Nanobody mutations against a bacterial glycogen-binding domain protein

The target is a protein from a Gemmatimonadota bacterium, annotated as containing an AMP-activated protein kinase glycogen-binding domain.

Target sequence: MRNPTPRRPPTWDPVQRGRAPAAADGEATLAPQIEIRPAGDRGVRLLVRAPGASSVELAADFTDWHPVMLERVMEEGAWQLLLPVASGLHRLNVRIDGGKWIAPAGTTRSADEFGSEVGIVAVP

The binder is a nanobody (VHH), numbered sequentially along its chain.

Starting design: DVQLQESGGGLVQAGGSLRLSCAASGSISSFVLMGWWRQAPGKEREFVARITKYGRTTLADSVKGRFTISIDSAENTLALQMNRLKPEDTAVYYCFAVLRRTYWGQGTQVTVSS

Predicted starting complex, target first:
């Protein structure tokens, strides 16, 4: 029994490089963006901006790559998850409206051995 | 709404054991992810352990081999078995559970005397 590195979900949810819906050359302004904000004693606040989305999911090393549904917040197009995350580098993907798993804007992107992209974030 | 309540904390000598429990007001099997976080006075919080609804566990390196995390479906509780405790394990231990948001308990104090 052996898993390839990096630790990624099976190919059932491959991340495709390329095009968010309605994406153009300015993909950073049209693609979902993620920010990591401190949340005091409760860990970090993961904020994803995805205008027009009906659902946002996150899968990450700190969720053992299980999808977690984000909560819509009152800001237009904003979604959040508040949870404990250890300091250091972490790998994640997001999925909009049940689509493909992508590396969101605001991350350092890294391709795995299968060509799928993962987003790398630093948690303080 | 979900409520989480920790129990089982207390004072123990180094080398001893404690078992923490986290009771949930709703079905614990509905959560995607559950776990334990701790914070010592004047220090940053740190991850201790987590378990998924399918039983996959992850422990922090500092507690690996000494702590075990589990779900007791019959008792509807999340448990943290802590063995070979060290003074460095002294902290408030918080239970957390994730579904659409993260729910937190109020914490239970663990004090390990040398």
């Amino acid at each position: 029994m052996r898993n390839p590195t990096p630790r990624r979900p099976p190919t059932w949810d491959p991340v495709q490089r390329g095009r968010a819906p309605a994406a153009a050359d300015g993909e950073a302004t049209l693609a979902p963006q993620i920010e990591i904000r401190p949340a005091g004693d409760r860990g970090v606040r993961l904020l994803v901006r995805a205008p027009g989305a009906s659902s946002v999911e996150l899968a990450a090393d700190f969720t053992d790559w299980h999808p977690v549904m984000l909560e819509r917040v009152m800001e237009e197009g904003a979604w959040q998850l508040l949870l404990p995350v250890a300091s250091g580098l972490h790998r994640l993907n997001v999925r909009i409206d049940g689509g493909k798993w992508i590396a969101p804007a605001g991350t350092t992107r890294s391709a795995d051995e299968f060509g799928s992209e993962v987003g790398i974030v630093a948690v303080p | 709404d979900v409520q989480l309540q920790e129990s089982g904390g207390g004072l123990v000598q180094a080398g001893g054991s404690l078992r923490l429990s986290c009771a949930a007001s709703g079905s614990i099997s509905s959560f995607v992810l559950m776990g334990w976080w701790r914070q010592a006075p004047g220090k940053e919080r740190e991850f201790v352990a987590r378990i998924t609804k399918y039983g996959r566990t992850t422990l922090a390196d500092s507690v690996k081999g000494r702590f075990t995390i589990s779900i007791d479906s019959a008792e509807n509780t999340l448990a943290l078995q802590m063995n070979r405790l060290k003074p460095e394990d002294t902290a408030v231990y918080y239970c957390f559970a994730v579904l659409r948001r993260t729910y937190w308990g109020q914490g239970t104090q663990v004090t390990v005397s040398s």

The site on the target spans strands and loops. One loop stretch, D61 to E71, mixes acidic side chains with F62, H66, V68 and M69. Nearby lie the hydrophobic run L81 to A86 and the segment G40 to G43. At the start, the binder's CDR2 faces target D61 to H66, CDR1 meets V68, and CDR3 reaches M69 and L82 to P84. Framework residues W37, R45 and W104 between them cover target G40 to G43, P84 and V85.

All structures and binding outcomes here are computational estimates, and none has been measured. Each candidate is built on and compared with the reference, meaning the best design so far.

Candidate 1. The mutations are L to I at position 33 (CDR1), T to E at position 58 (CDR2) and L to A at position 99 (CDR3). The result is a far better predicted binder and becomes the reference. I33 rests against target F62 and T63, which L33 only grazed. E58 gives up the threonine's hydrogen bond to target D64 and lies loosely by A86 and H90, while position 99 stays marginal. The binder also moves: its W37 trades target V85 for R42 and G43, its F47 gains P84, and its R45 loses backbone hydrogen bonds to G40 and G43. Closer packing may explain the gain, but no single mutation can be credited.

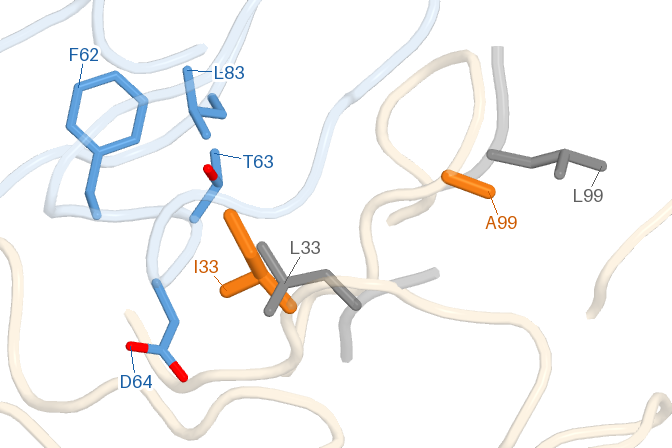
L to I at position 33 and L to A at position 99, with old side chains in gray, new ones in orange, and target F62, T63, D64 and L83 in blue. Throughout, dashed lines are the polar contacts of just the one model drawn; the discussion ignores those that don't recur across predictions.

Candidate 2. Two CDR2 arginines change, R to F at position 50 and R to L at position 56. Predicted affinity is far lower, and no reliable binding geometry emerges. In the reference, binder R50 lies against target F62 and hydrogen bonds to its backbone. Binder R56 forms a salt bridge with target D64, despite sitting near the like-charged R7. Neither hydrophobic replacement can supply those polar interactions.

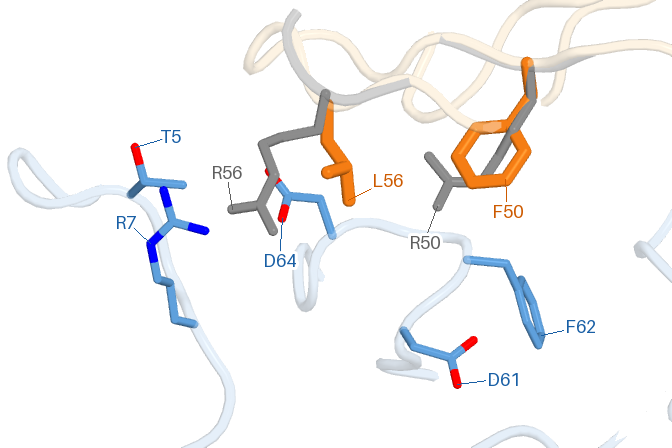
R to F at position 50 and R to L at position 56, overlaid on the reference pose near target R7, D61, F62 and D64.

Candidate 3. This one combines I to N at position 33, K to Y at position 53 and R to Y at position 56. It underperforms badly in silico, and its placement is uncertain. Asparagine puts a polar amide where isoleucine met target F62 and T63, and Y56 has no charge to pair with target D64. Binder K53 only brushed target M1 and H66, so the other two mutations are the more obvious suspects.

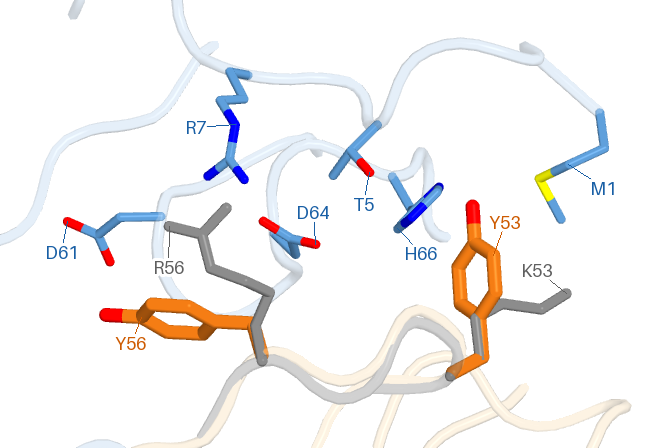
K to Y at position 53 and R to Y at position 56, superposed on the reference pose beside target M1, R7, D64 and H66.

Candidate 4. The changes are R to P at position 56, A to Q at position 99 and T to S at position 102. They give a much poorer predicted binder with no dependable pose. Proline removes the charge facing target D64 and may strain CDR2. Serine could in principle keep binder T102's hydrogen bond to the backbone of target L82, and A99 had little contact to lose.

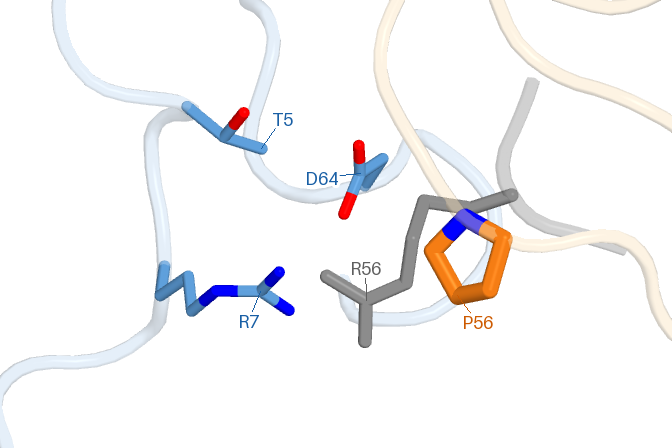
R to P at position 56, overlaid on the reference pose with target T5, R7 and D64.

Candidate 5. With E to I at position 58, F to Y at position 96 and V to D at position 98, predicted affinity drops sharply. The complex cannot be modelled with confidence. Binder V98 sat against target L81 and L83, where an aspartate would plausibly be costly to strip of water. Y96 adds a hydroxyl to the ring that met target P84, and I58 replaces a residue that made only faint contact.

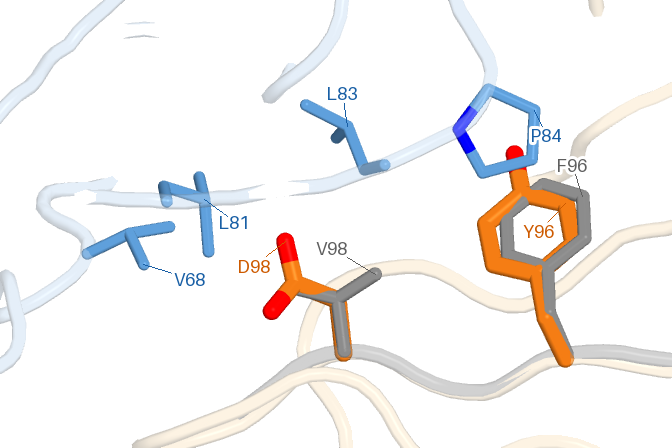
F to Y at position 96 and V to D at position 98, placed on the reference pose near target V68, L81, L83 and P84.

Candidate 6. Here the mutations are V to S at position 32, R to L at position 50 and R to H at position 100. The candidate underperforms by a wide margin in silico. V32 fitted against target T63 and V68, whereas the smaller serine just skims P67 and V68. L50 loses both the contact and the hydrogen bond with target F62. The binder shifts and its W37 leaves target R42. H100 still meets target M69, which points toward the other two positions.

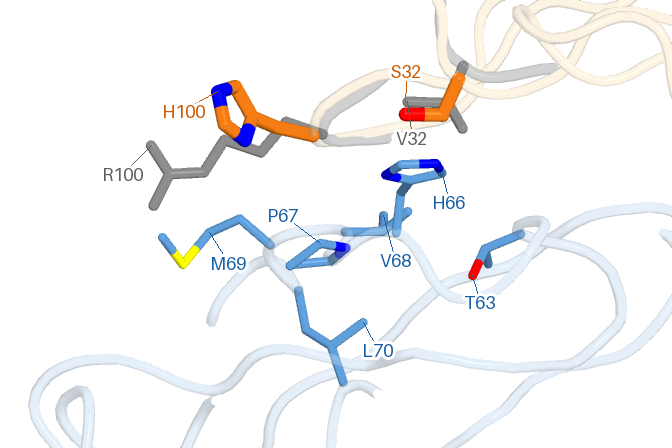
V to S at position 32 and R to H at position 100, with target T63, P67, V68 and M69.

Candidate 7. One hydroxyl is removed and another added, through Y to F at position 54 and F to Y at position 96. Predicted affinity is lower. F54 keeps target H66 but loses M1, and Y96 still lies on target P84. Elsewhere, binder I33 parts from target F62 and binder F47 from P84. Even these conservative swaps appear to loosen neighbouring contacts, though their effects cannot be separated.

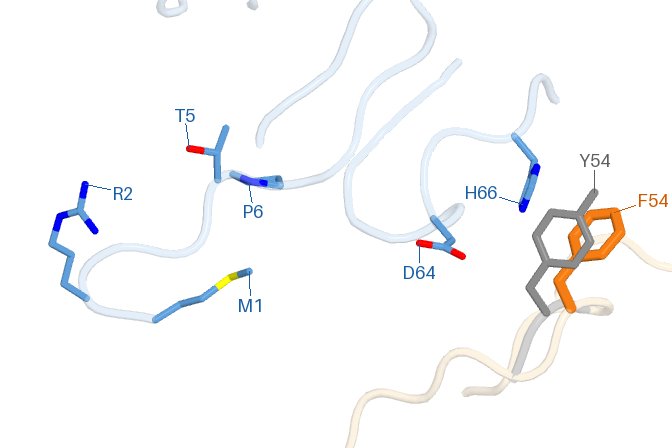
Y to F at position 54, beside target M1, D64 and H66.

Candidate 8. Changing V to T at position 32 and R to M at position 56 yields a poorer predicted binder. T32 holds on to target V68 but not T63. Methionine still lies along target D64 but cannot form the salt bridge. Removing the positive charge near target R7 evidently does not make up for what is lost.

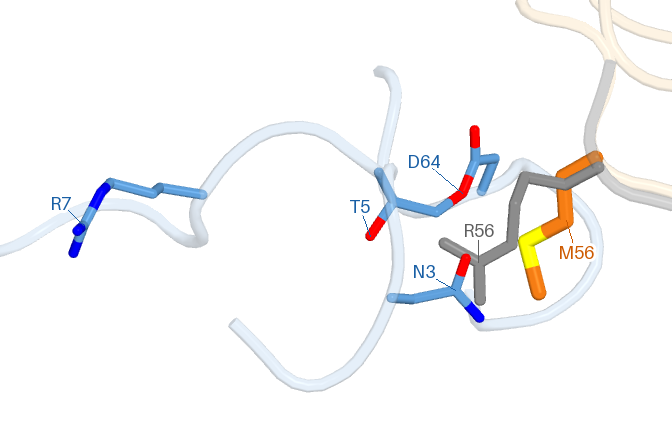
R to M at position 56, with target T5, R7 and D64.

Candidate 9. CDR3 takes F to I at position 96, V to E at position 98 and R to E at position 101. Predicted affinity is much lower, and the binder docks differently. I96 no longer reaches target P84, and E101 loses the salt bridge that arginine made with target E71. E98 leaves target L81 and L83 and hydrogen bonds to H66 instead. Two new acids probably suit neither the leucines nor the acidic E71.

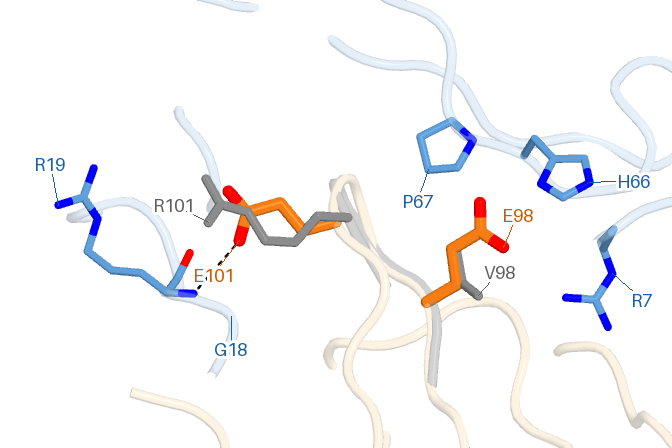
V to E at position 98 and R to E at position 101, with the old binder overlaid on the new pose near target R7, R19, H66 and P67.

Candidate 10. The mutations are R to Y at position 50, Y to I at position 54 and F to I at position 96. This is a far poorer predicted binder, with no trustworthy pose. It gives up the arginine that bonded to the backbone of target F62, along with the rings that met target H66 and P84. Branched isoleucines may be poor substitutes for those flat surfaces.

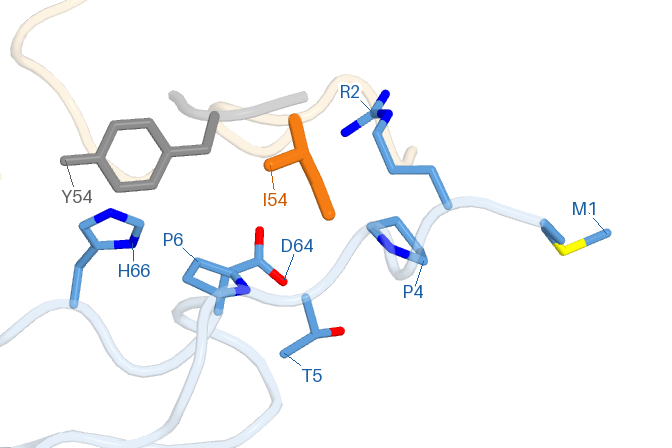
Y to I at position 54, near target M1, P4, D64 and H66.

Candidate 11. A single mutation, A to K at position 99, leaves predicted affinity about the same, and the reference keeps its alanine. Both side chains make only glancing contact with target V68 and M69. Indifference to so much added length and charge suggests that this side chain points mostly into solvent.

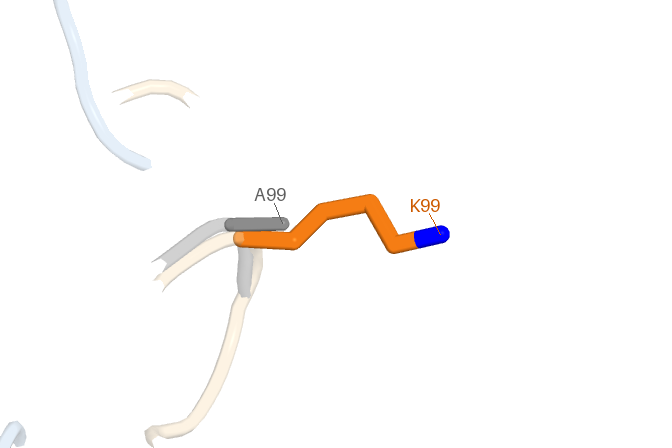
A to K at position 99, with no target residue near enough to be drawn.

Candidate 12. Carrying R to D at position 50 and R to G at position 56, this candidate underperforms in silico. D50 hardly reaches target F62 and loses the hydrogen bond to its backbone. G56 bonds to target D64 through its own backbone, and binder T52 gains contact with target T63. These new interactions may soften the loss of both arginines without fully replacing them.

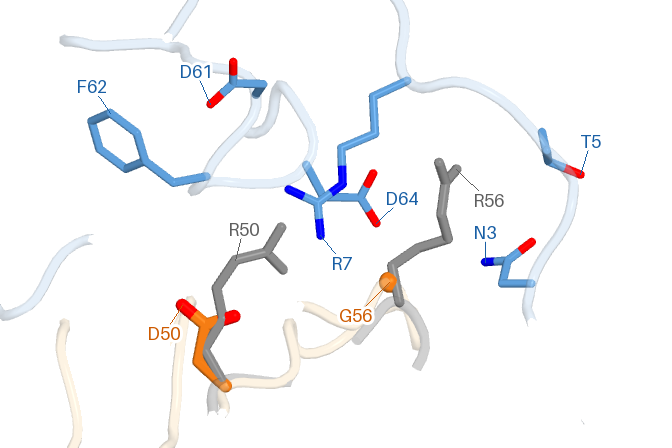
R to D at position 50 and R to G at position 56, with target R7, D61, F62 and D64.

Candidate 13. The set is R to F at position 50, R to E at position 56 and V to Y at position 98. Predicted affinity falls steeply, and the binder's position is unresolved. E56 would put an acid beside target D64, and F50 cannot donate the hydrogen bond to target F62. Tyrosine may also be too large for the space by target L81 and L83.

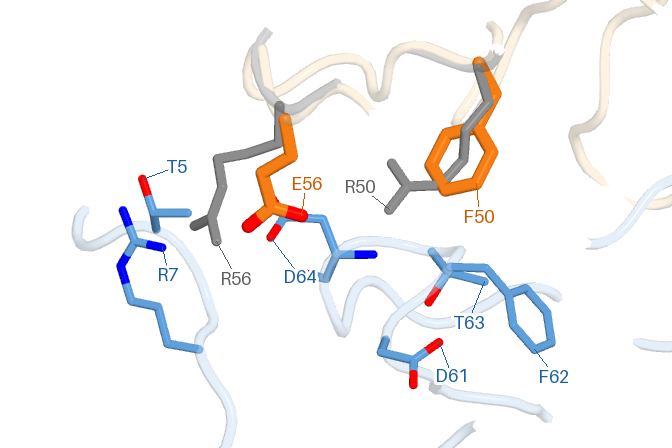
R to F at position 50 and R to E at position 56, superposed on the reference pose near target R7, D61, F62 and D64.

Candidate 14. On its own, V to T at position 98 gives a better predicted binder, which becomes the reference. Threonine keeps valine's branched shape but exchanges a methyl for a hydroxyl. It touches target L81 and L83 more lightly than valine did, so the contacts do not explain the gain.

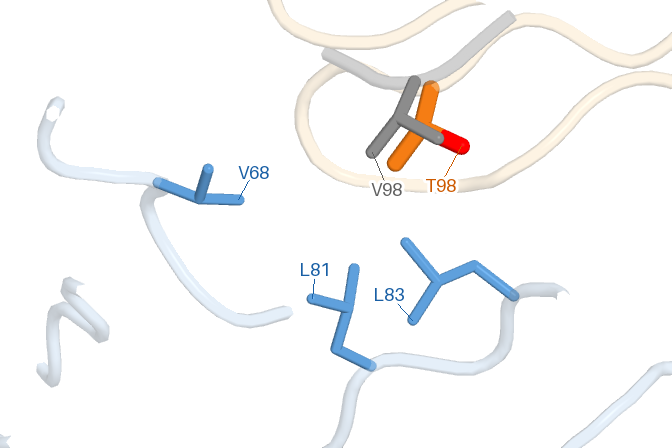
V to T at position 98, beside target V68, L81 and L83.

Candidate 15. The mutations are G to E at position 55 (CDR2) and R to Y at position 101 (CDR3). The candidate outperforms in silico, and both are carried forward. Position 55 makes no lasting target contact before or after. R101 only grazes target E71 in the design being replaced, whereas the tyrosine lies against it. Binder V32 also gains target T63 and H66, and binder T52 hydrogen bonds to D64. The ring is the more visible contributor, but an indirect effect of E55 on CDR2 cannot be excluded.

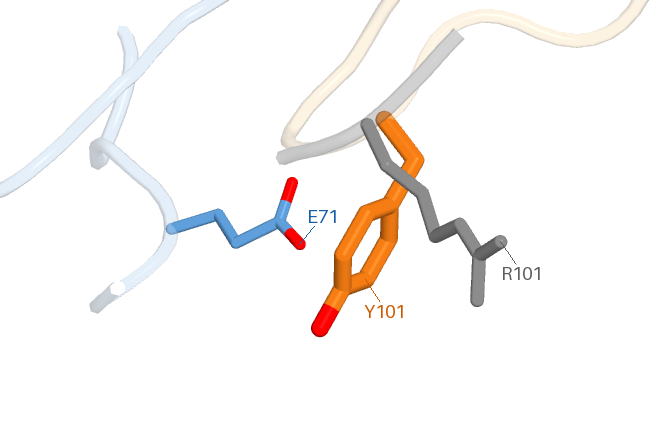
R to Y at position 101, next to target E71.

Candidate 16. This one has E to V at position 58, F to V at position 96 and T to L at position 98. It is a much poorer predicted binder and cannot be placed reliably. In the reference, these binder residues rest on target A86, P84 and L83 respectively. Valine may be too short to reach P84, and leucine may crowd L83.

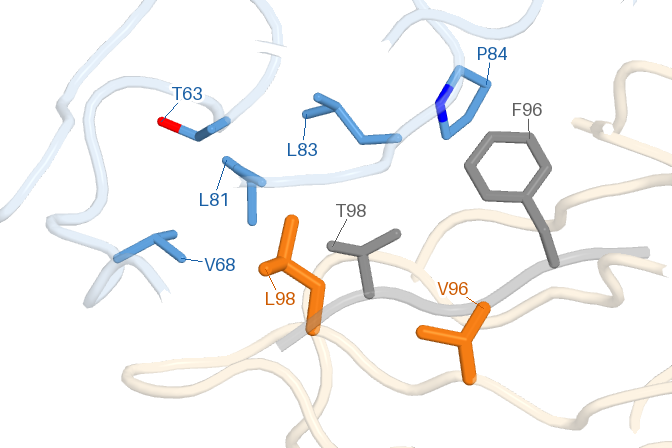
F to V at position 96 and T to L at position 98, with target V68, L81, L83 and P84.

Candidate 17. The only mutation is T to R at position 52 (CDR2). Predicted affinity is far lower, and no convincing pose is found. T52 sits against target D64 and hydrogen bonds to it. Arginine offers the complementary charge, but it is probably too long for this close fit, with binder R50 and R56 already nearby.

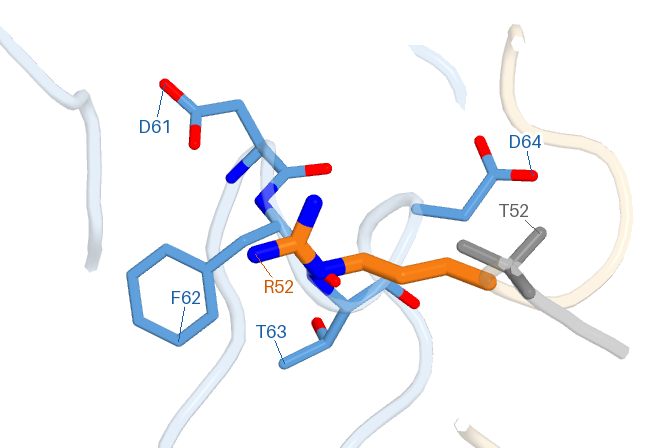
T to R at position 52, overlaid on the reference pose near target D61, F62, T63 and D64.

The best design overall is candidate 15, a far better predicted binder than the start, with a confidently modelled interface. It carries I33, E55, E58, T98, A99 and Y101.

Final design: DVQLQESGGGLVQAGGSLRLSCAASGSISSFVIMGWWRQAPGKEREFVARITKYERTELADSVKGRFTISIDSAENTLALQMNRLKPEDTAVYYCFATARYTYWGQGTQVTVSS

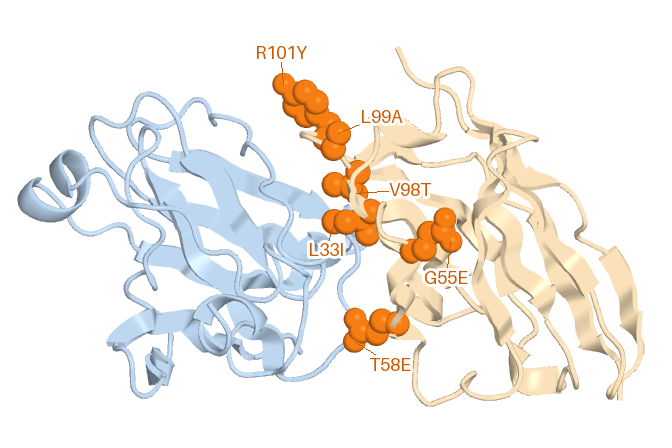
The final complex, with the target in pale blue, the binder in pale orange and side chains that differ from the start as orange spheres.

Against the target's F62 to H66 loop, the predictions favor a closely fitted, polar CDR2. Binder T52 supplies a small hydrogen-bonding side chain for target D64, and R56 supplies the salt bridge. R50 lies against target F62, and Y54 contacts and hydrogen bonds to H66. In CDR1, the branched hydrophobic V32 and I33 together cover target T63, H66 and V68.

Along target L82 to A86, the predictions favor the aromatic binder residues W37, F47, F96 and W104 around P84. They also favor a compact threonine at position 98 by L83, with T102 bonding to the L82 backbone and E58 resting on A86. Binder R100 and Y101 cover target M69 and E71, while the framework holds D41 to G43. Position 99 accepts either alanine or lysine.

The clearest thing to avoid is arginine at position 52. Predicted affinity also falls whenever binder R50, R56 or F96 is replaced, position 32 turns polar, or position 98 becomes acidic or bulky. Those mutations appear only in combinations, so their individual costs remain uncertain.